# Side-chain replacements in a minibinder against phosphocarrier protein HPr

The target is phosphocarrier protein HPr: MATIKKELVVKNKQGLHARPAALFVQIANKFDSRITVKRDDEEVNGKSIMGILMLGAEKGSSIIIEADGEDANLAMSELERIIMSEEEL

The starting minibinder is: LEEEFIEIIDAVVALVRSVKKNPPSGNQIKQAKKVLKKTKKLIKKVKKELKKTPPGSPEYDDLEAMLNILKEMAEYLENLIKKLKKALN

Computed backbone of the complex, before any changes:
Amino acid sequence: MATIKKELVVKNKQGLHARPAALFVQIANKFDSRITVKRDDEEVNGKSIMGILMLGAEKGSSIIIEADGEDANLAMSELERIIMSEEEL
Amino acid sequence: LEEEFIEIIDAVVALVRSVKKNPPSGNQIKQAKKVLKKTKKLIKKVKKELKKTPPGSPEYDDLEAMLNILKEMAEYLENLIKKLKKALN
């Protein structure tokens, strides 16, 4: 059991919208860890497409990802890659 | 399928932004109904492709993930339309 919390700046040109959001949710659902994403005062389920889309994190936004579970380190690593990618996915 | 999927996600993002920024309106209902119709059509197409796809294949997993995301968005849109109709009565 591990709780990993990281603050990241969204570098993806699309932000957490469209394809990056879909990919984030698809990947988050591969892991058993509970995934939470926070921006400002808003907190959403990282495994929910509507949660991620309602968060509306644009490029340059600061977000906090929290992964809690046995696979939390692997989950964080994969999710971070999506957030930090500057390329169109 | 992927192009239609991204178009639907983009349309849902626009609706989410509109609902956050503006009071309920008939235009929001019109747009939500339009997107819901497209979402339901794509759900049917994805279900068709799943029947042709070997279970356990990477393609099956991708289609299943897409289907689950589409179902969540359809549920959101249905609930949004109900909420908007009540607010405008």

All structures and effects on binding described here are computed predictions, and none has been measured in the laboratory.

## 1. E2R/E72A

The double replacement E2R/E72A is predicted to destabilize the complex severely. In the starting design, our first baseline, binder Glu2 on helix 1 forms a salt bridge with target Arg19. Binder Glu72 on helix 3 lies against target Ser48, Ile49 and Met50, hydrogen bonding to the serine and to the backbone of the other two.

Arginine would put like charges together and alanine cannot make those hydrogen bonds, but the mutant has no reliably placed complex, and this pair alone cannot divide the blame.

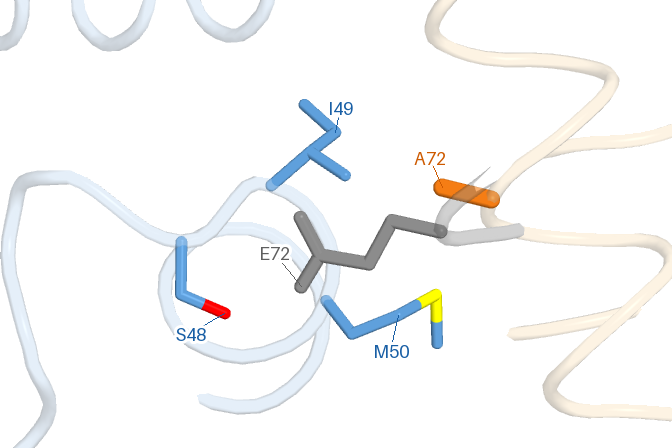
E72A beside target Ser48, Ile49 and Met50, with the old side chain in gray, the new one in orange and target residues in blue. In every panel, a dashed line is a polar contact in that particular model; the description keeps to bonds found in a majority of the models.

## 2. R17K/Y76E

With R17K/Y76E, the prediction is a less stable complex. Binder Arg17 forms a salt bridge with target Glu58, whereas the shorter lysine finds no lasting partner. Binder Tyr76 covers target Met50 and Met54, and glutamate keeps only Met50.

Nearby, binder Met73 gains contact with target Ile49, but binder Glu72 loses its packing there and its hydrogen bonds to the target backbone. Either replacement could be responsible, and neither is kept.

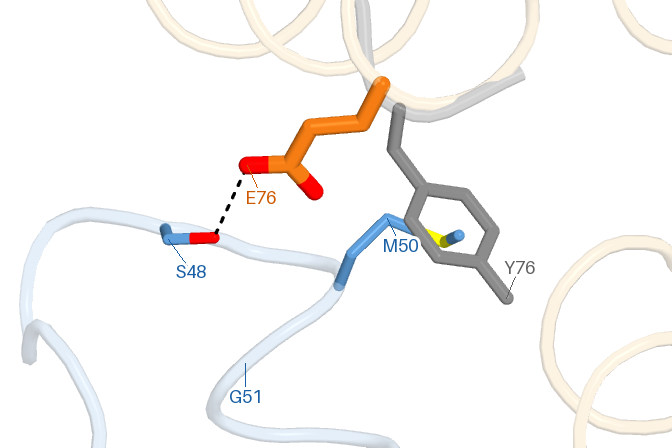
Y76E near target Ser48, Met50 and Gly51, with the old binder superimposed on the new pose.

## 3. E72I

E72I on its own is predicted to destabilize the complex strongly, and the binder can no longer be positioned with confidence. Target Ile49 and Met50 sit at the start of a helix, where exposed backbone NH groups typically welcome a carboxylate. Binder Glu72 probably caps that helix, a job isoleucine cannot do.

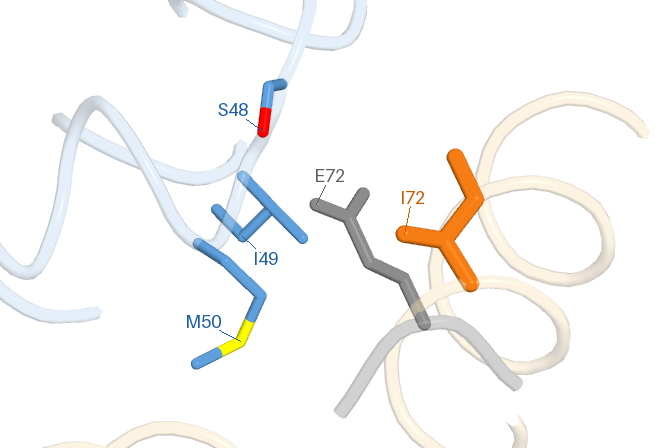
E72I with target Ser48, Ile49 and Met50.

## 4. E72L

A large predicted destabilization also follows E72L, again without a dependable binding geometry. Leucine suits a helix better than isoleucine does, so the likelier problem in both mutants is the loss of hydrogen bonds to target Ser48 and the adjoining backbone.

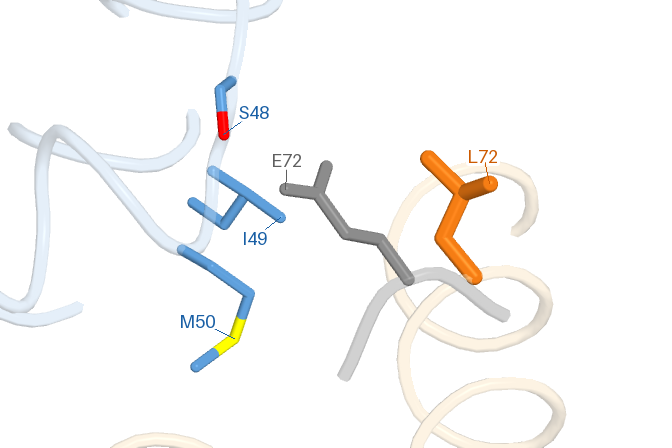
E72L with target Ser48, Ile49 and Met50.

## 5. L15I

L15I is predicted to stabilize the complex, and this mutant becomes the baseline. Neither leucine nor isoleucine at this position in binder helix 1 makes a persistent contact with HPr, so the contacts do not explain the gain.

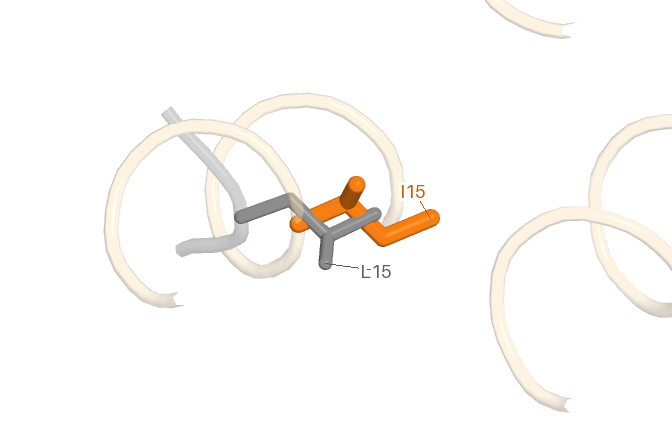
L15I, with no target residue near enough to draw.

## 6. M73V/Y76K

Together, M73V/Y76K greatly destabilize the modelled complex. Binder Met73 grazes target Ile49 and Met50, while valine brushes only Ile49. Lysine in place of binder Tyr76 retains target Met50 but gives up Met54. Elsewhere, binder Lys20 settles against target Met54, and binder Glu2 loses its salt bridge to target Arg19.

A charged chain is plausibly a poor substitute for a ring over the methionines, although the effect of the valine cannot be separated out. Both replacements are dropped.

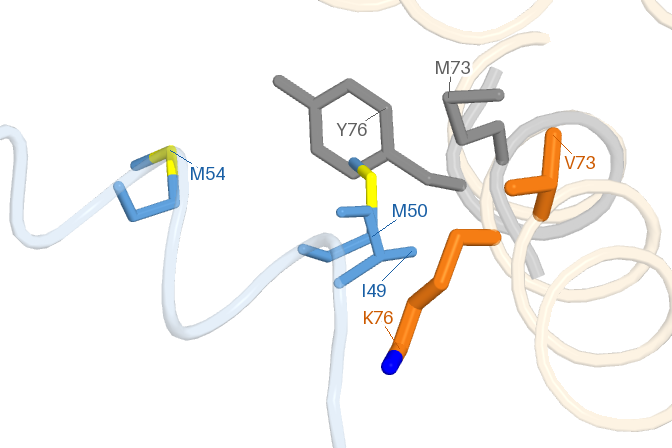
M73V/Y76K facing target Ile49, Met50 and Met54.

## 7. Y76W

The complex is predicted to be stabilized by Y76W, which joins L15I in the baseline. Tyrosine rests on target Met50 and Met54, while tryptophan in this model rests only on Met50, and binder Ile6 gains contact with target Ala18.

A broader aromatic face may fit the flexible, polarizable methionine better, though the contacts alone do not establish that.

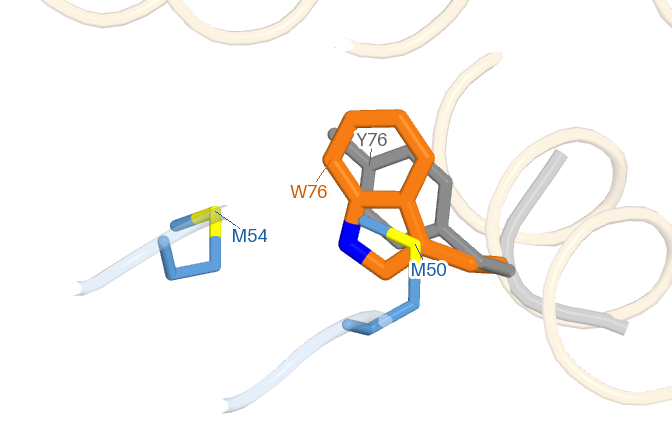
Y76W beside target Met50 and Met54.

## 8. I9V

I9V lowers the predicted stability of the complex. In the baseline, binder Ile9 reaches from helix 1 to both target Ala18 and Leu53. Valine, one carbon smaller, keeps Ala18 and loses Leu53, which suggests that this hydrophobic patch needs the full length of isoleucine.

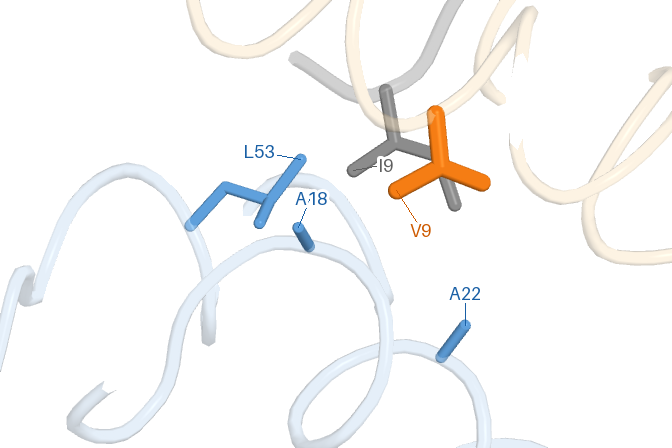
I9V among target Ala18, Ala22 and Leu53.

## 9. E72P

E72P is expected to destabilize the complex sharply. Proline makes none of the glutamate's hydrogen bonds and only skims target Ile49 and Met50. It may also distort binder helix 3. Other contacts shift as well: binder Ile69 trades target Val25 for Ala22, and binder Ile6 loses target Ala18.

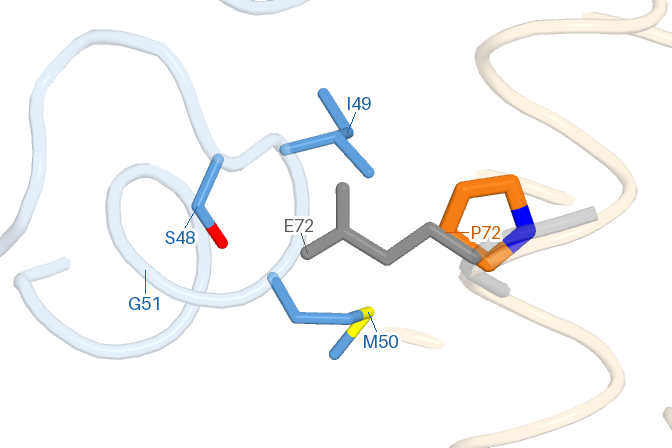
E72P with target Ser48, Ile49, Met50 and Gly51.

## 10. D10F

For D10F, the calculation gives a destabilized complex. Binder Asp10 hardly reaches target Ala18, whereas phenylalanine packs against it, so the added contact does not account for the result. Perhaps an alanine offers too little surface to bury so large a ring. The baseline keeps its aspartate.

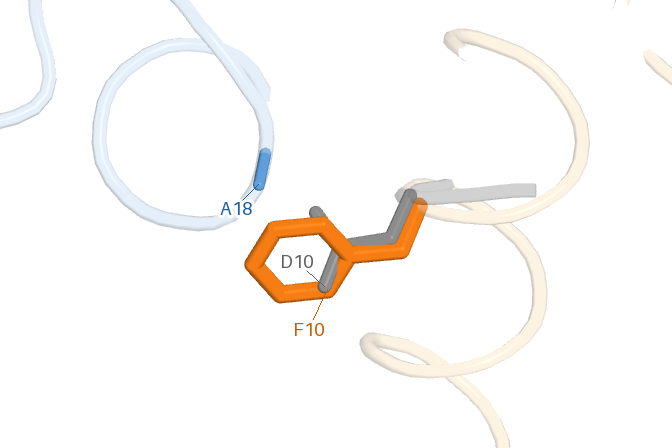
D10F next to target Ala18.

## 11. K20E

Reversing a charge with K20E is predicted to destabilize the complex. Binder Lys20 lies along target Met54 and hydrogen bonds to its backbone, presumably at the carbonyl oxygen. Glutamate cannot donate that bond and retains only a glancing contact with Met54, which probably explains the loss.

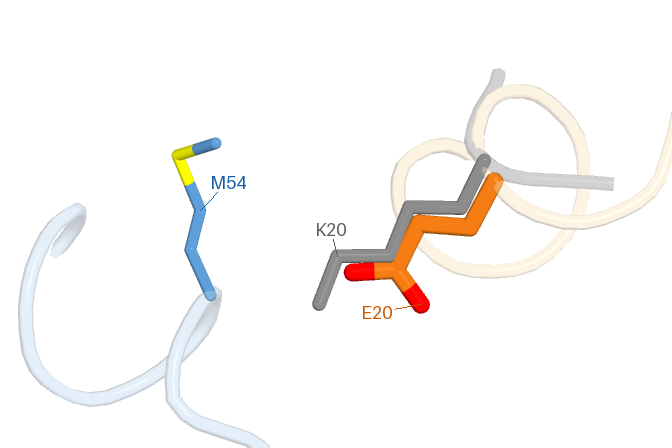
K20E next to target Met54.

## 12. I9A

I9A brings a large predicted destabilization. Where binder Ile9 spans target Ala18 and Leu53, alanine only just meets Ala18. Isoleucine, valine and alanine thus form a series in which the penalty grows as the side chain shrinks, consistent with a widening gap in the hydrophobic interface.

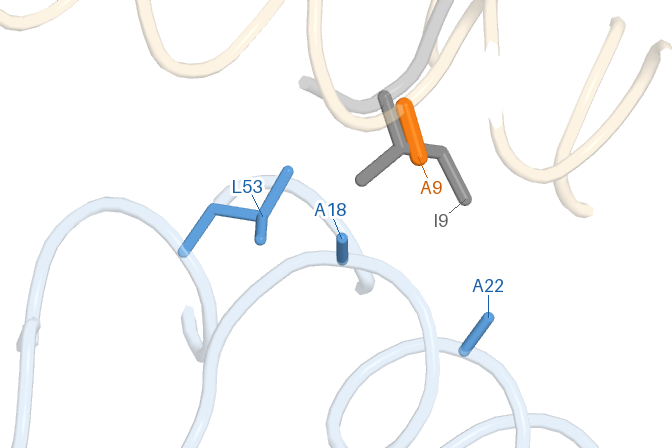
I9A among target Ala18, Ala22 and Leu53.

## 13. E72D

E72D is predicted to destabilize the complex heavily, despite preserving the charge. Aspartate still touches target Ile49, but loses the packing on Ser48 and Met50 and the hydrogen bonds to all three. Being one methylene shorter, it apparently cannot bring its carboxylate to the end of the target helix, so reach seems to matter as well as charge.

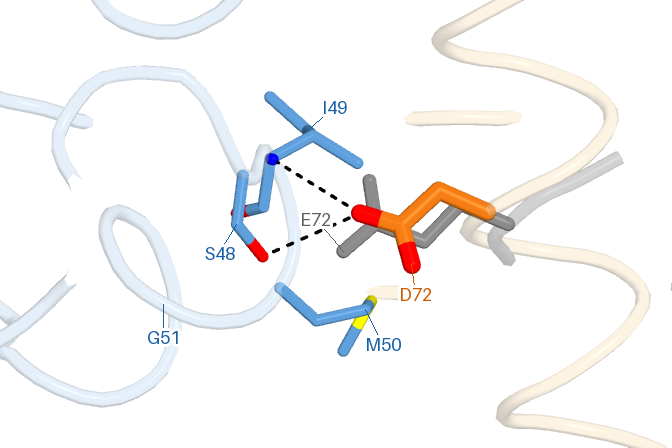
E72D with target Ser48, Ile49, Met50 and Gly51.

## 14. V13T/I69M

The pair V13T/I69M stabilizes the predicted complex, and both replacements enter the baseline. Binder Val13 packs against target Leu53, while threonine only lightly touches Leu53 and His17. At binder position 69, methionine keeps isoleucine's contacts with target Val25 and Ile49 but leaves Gln26.

The gains appear at neighbouring positions. Binder Val12 now meets target Leu53, and binder Arg17 hydrogen bonds to target His17. Target Gln26 exchanges its packing with binder Ala65 for a hydrogen bond with binder Asp62. The benefit may come from this resettling of the interface, and it cannot be assigned to either replacement alone.

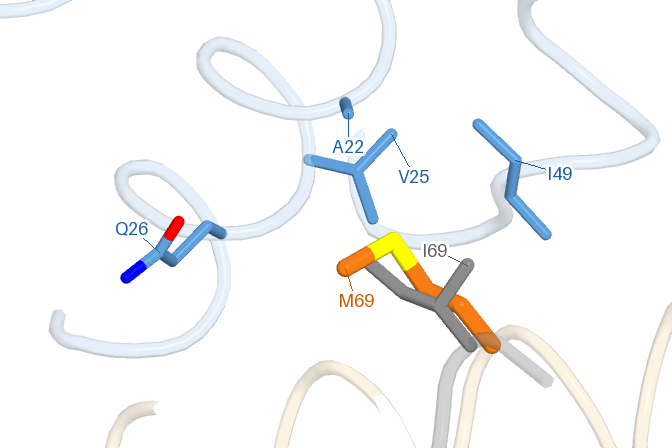
I69M among target Ala22, Val25, Gln26 and Ile49.

## 15. K30R

K30R leaves predicted stability essentially unchanged and is not carried forward. The position lies on binder helix 2, where neither lysine nor arginine has a steady partner on HPr.

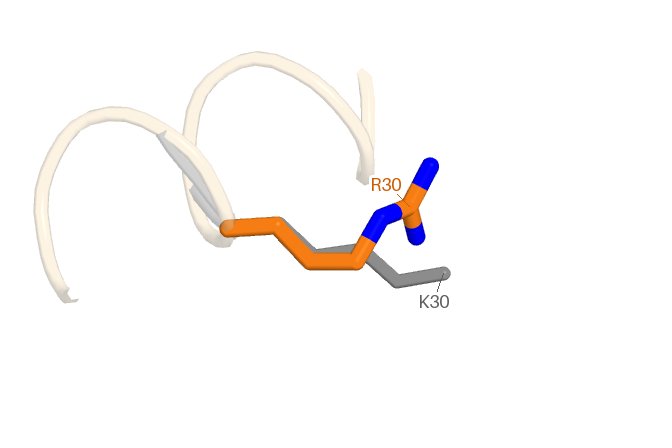
K30R, with no target residue close enough to show.

## 16. E49R

E49R is likewise predicted to be about neutral, and the baseline stands. Neither side chain at this position in binder helix 2 holds a contact with the target, which is probably why even a charge reversal is tolerated.

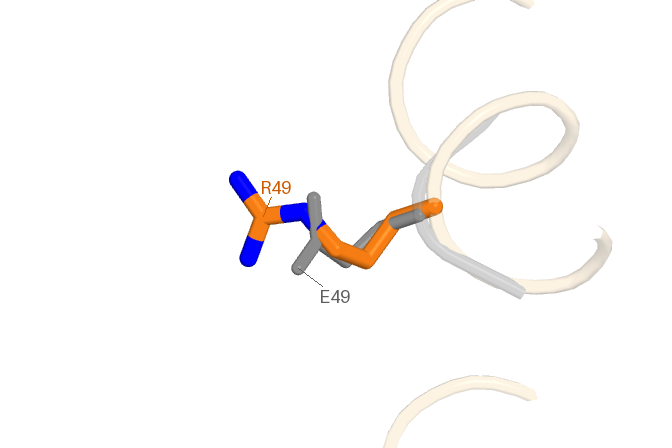
E49R, with no target residue within drawing range.

## The final design and what HPr wants from a binder

The best design carries V13T/L15I/I69M/Y76W and is predicted to form a far more stable complex than the starting design, with a confidently modelled interface.

Its sequence is: LEEEFIEIIDAVTAIVRSVKKNPPSGNQIKQAKKVLKKTKKLIKKVKKELKKTPPGSPEYDDLEAMLNMLKEMAEWLENLIKKLKKALN

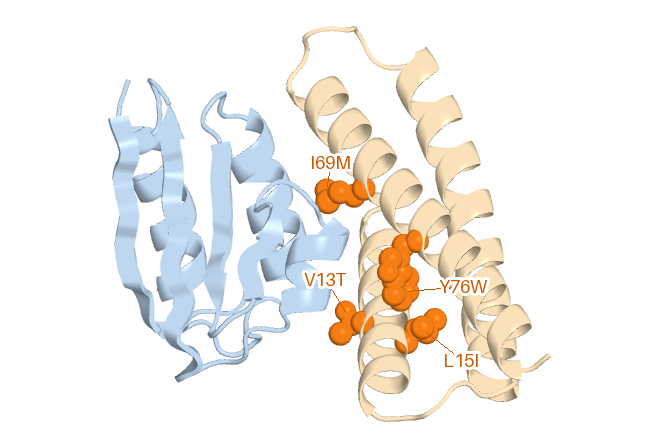
The whole final complex, with the target in pale blue, the binder in pale orange and the side chains that differ from the start as orange spheres.

The predictions most clearly favor a glutamate at binder position 72, hydrogen bonded to target Ser48 and the backbone of Ile49 and Met50. Around it they favor well-filled hydrophobic packing. Binder Ile9 covers target Ala18, Ala22 and Leu53, flanked on helix 1 by Phe5, Ile6, Val12 and Val16, which are not varied here. On helix 3, binder Met69 meets target Val25 and Ile49, and binder Met73 meets target Ile49 and Met50. Position 76 does best with a large aromatic, and in the final model its tryptophan lies on both target Met50 and Met54.

Polar contacts complete the modelled interface. Binder position 20 prefers lysine, a donor for the backbone of target Met54. Binder Arg17 pairs with target His17 and Glu58, and binder Asp62 with target Gln26, though neither is tested alone.

The predictions argue against shortening Glu72 or making it nonpolar, shrinking Ile9, reversing the charge at position 20 and placing phenylalanine at position 10. Charged residues at position 76 also look unfavorable, although that evidence comes only from double mutants.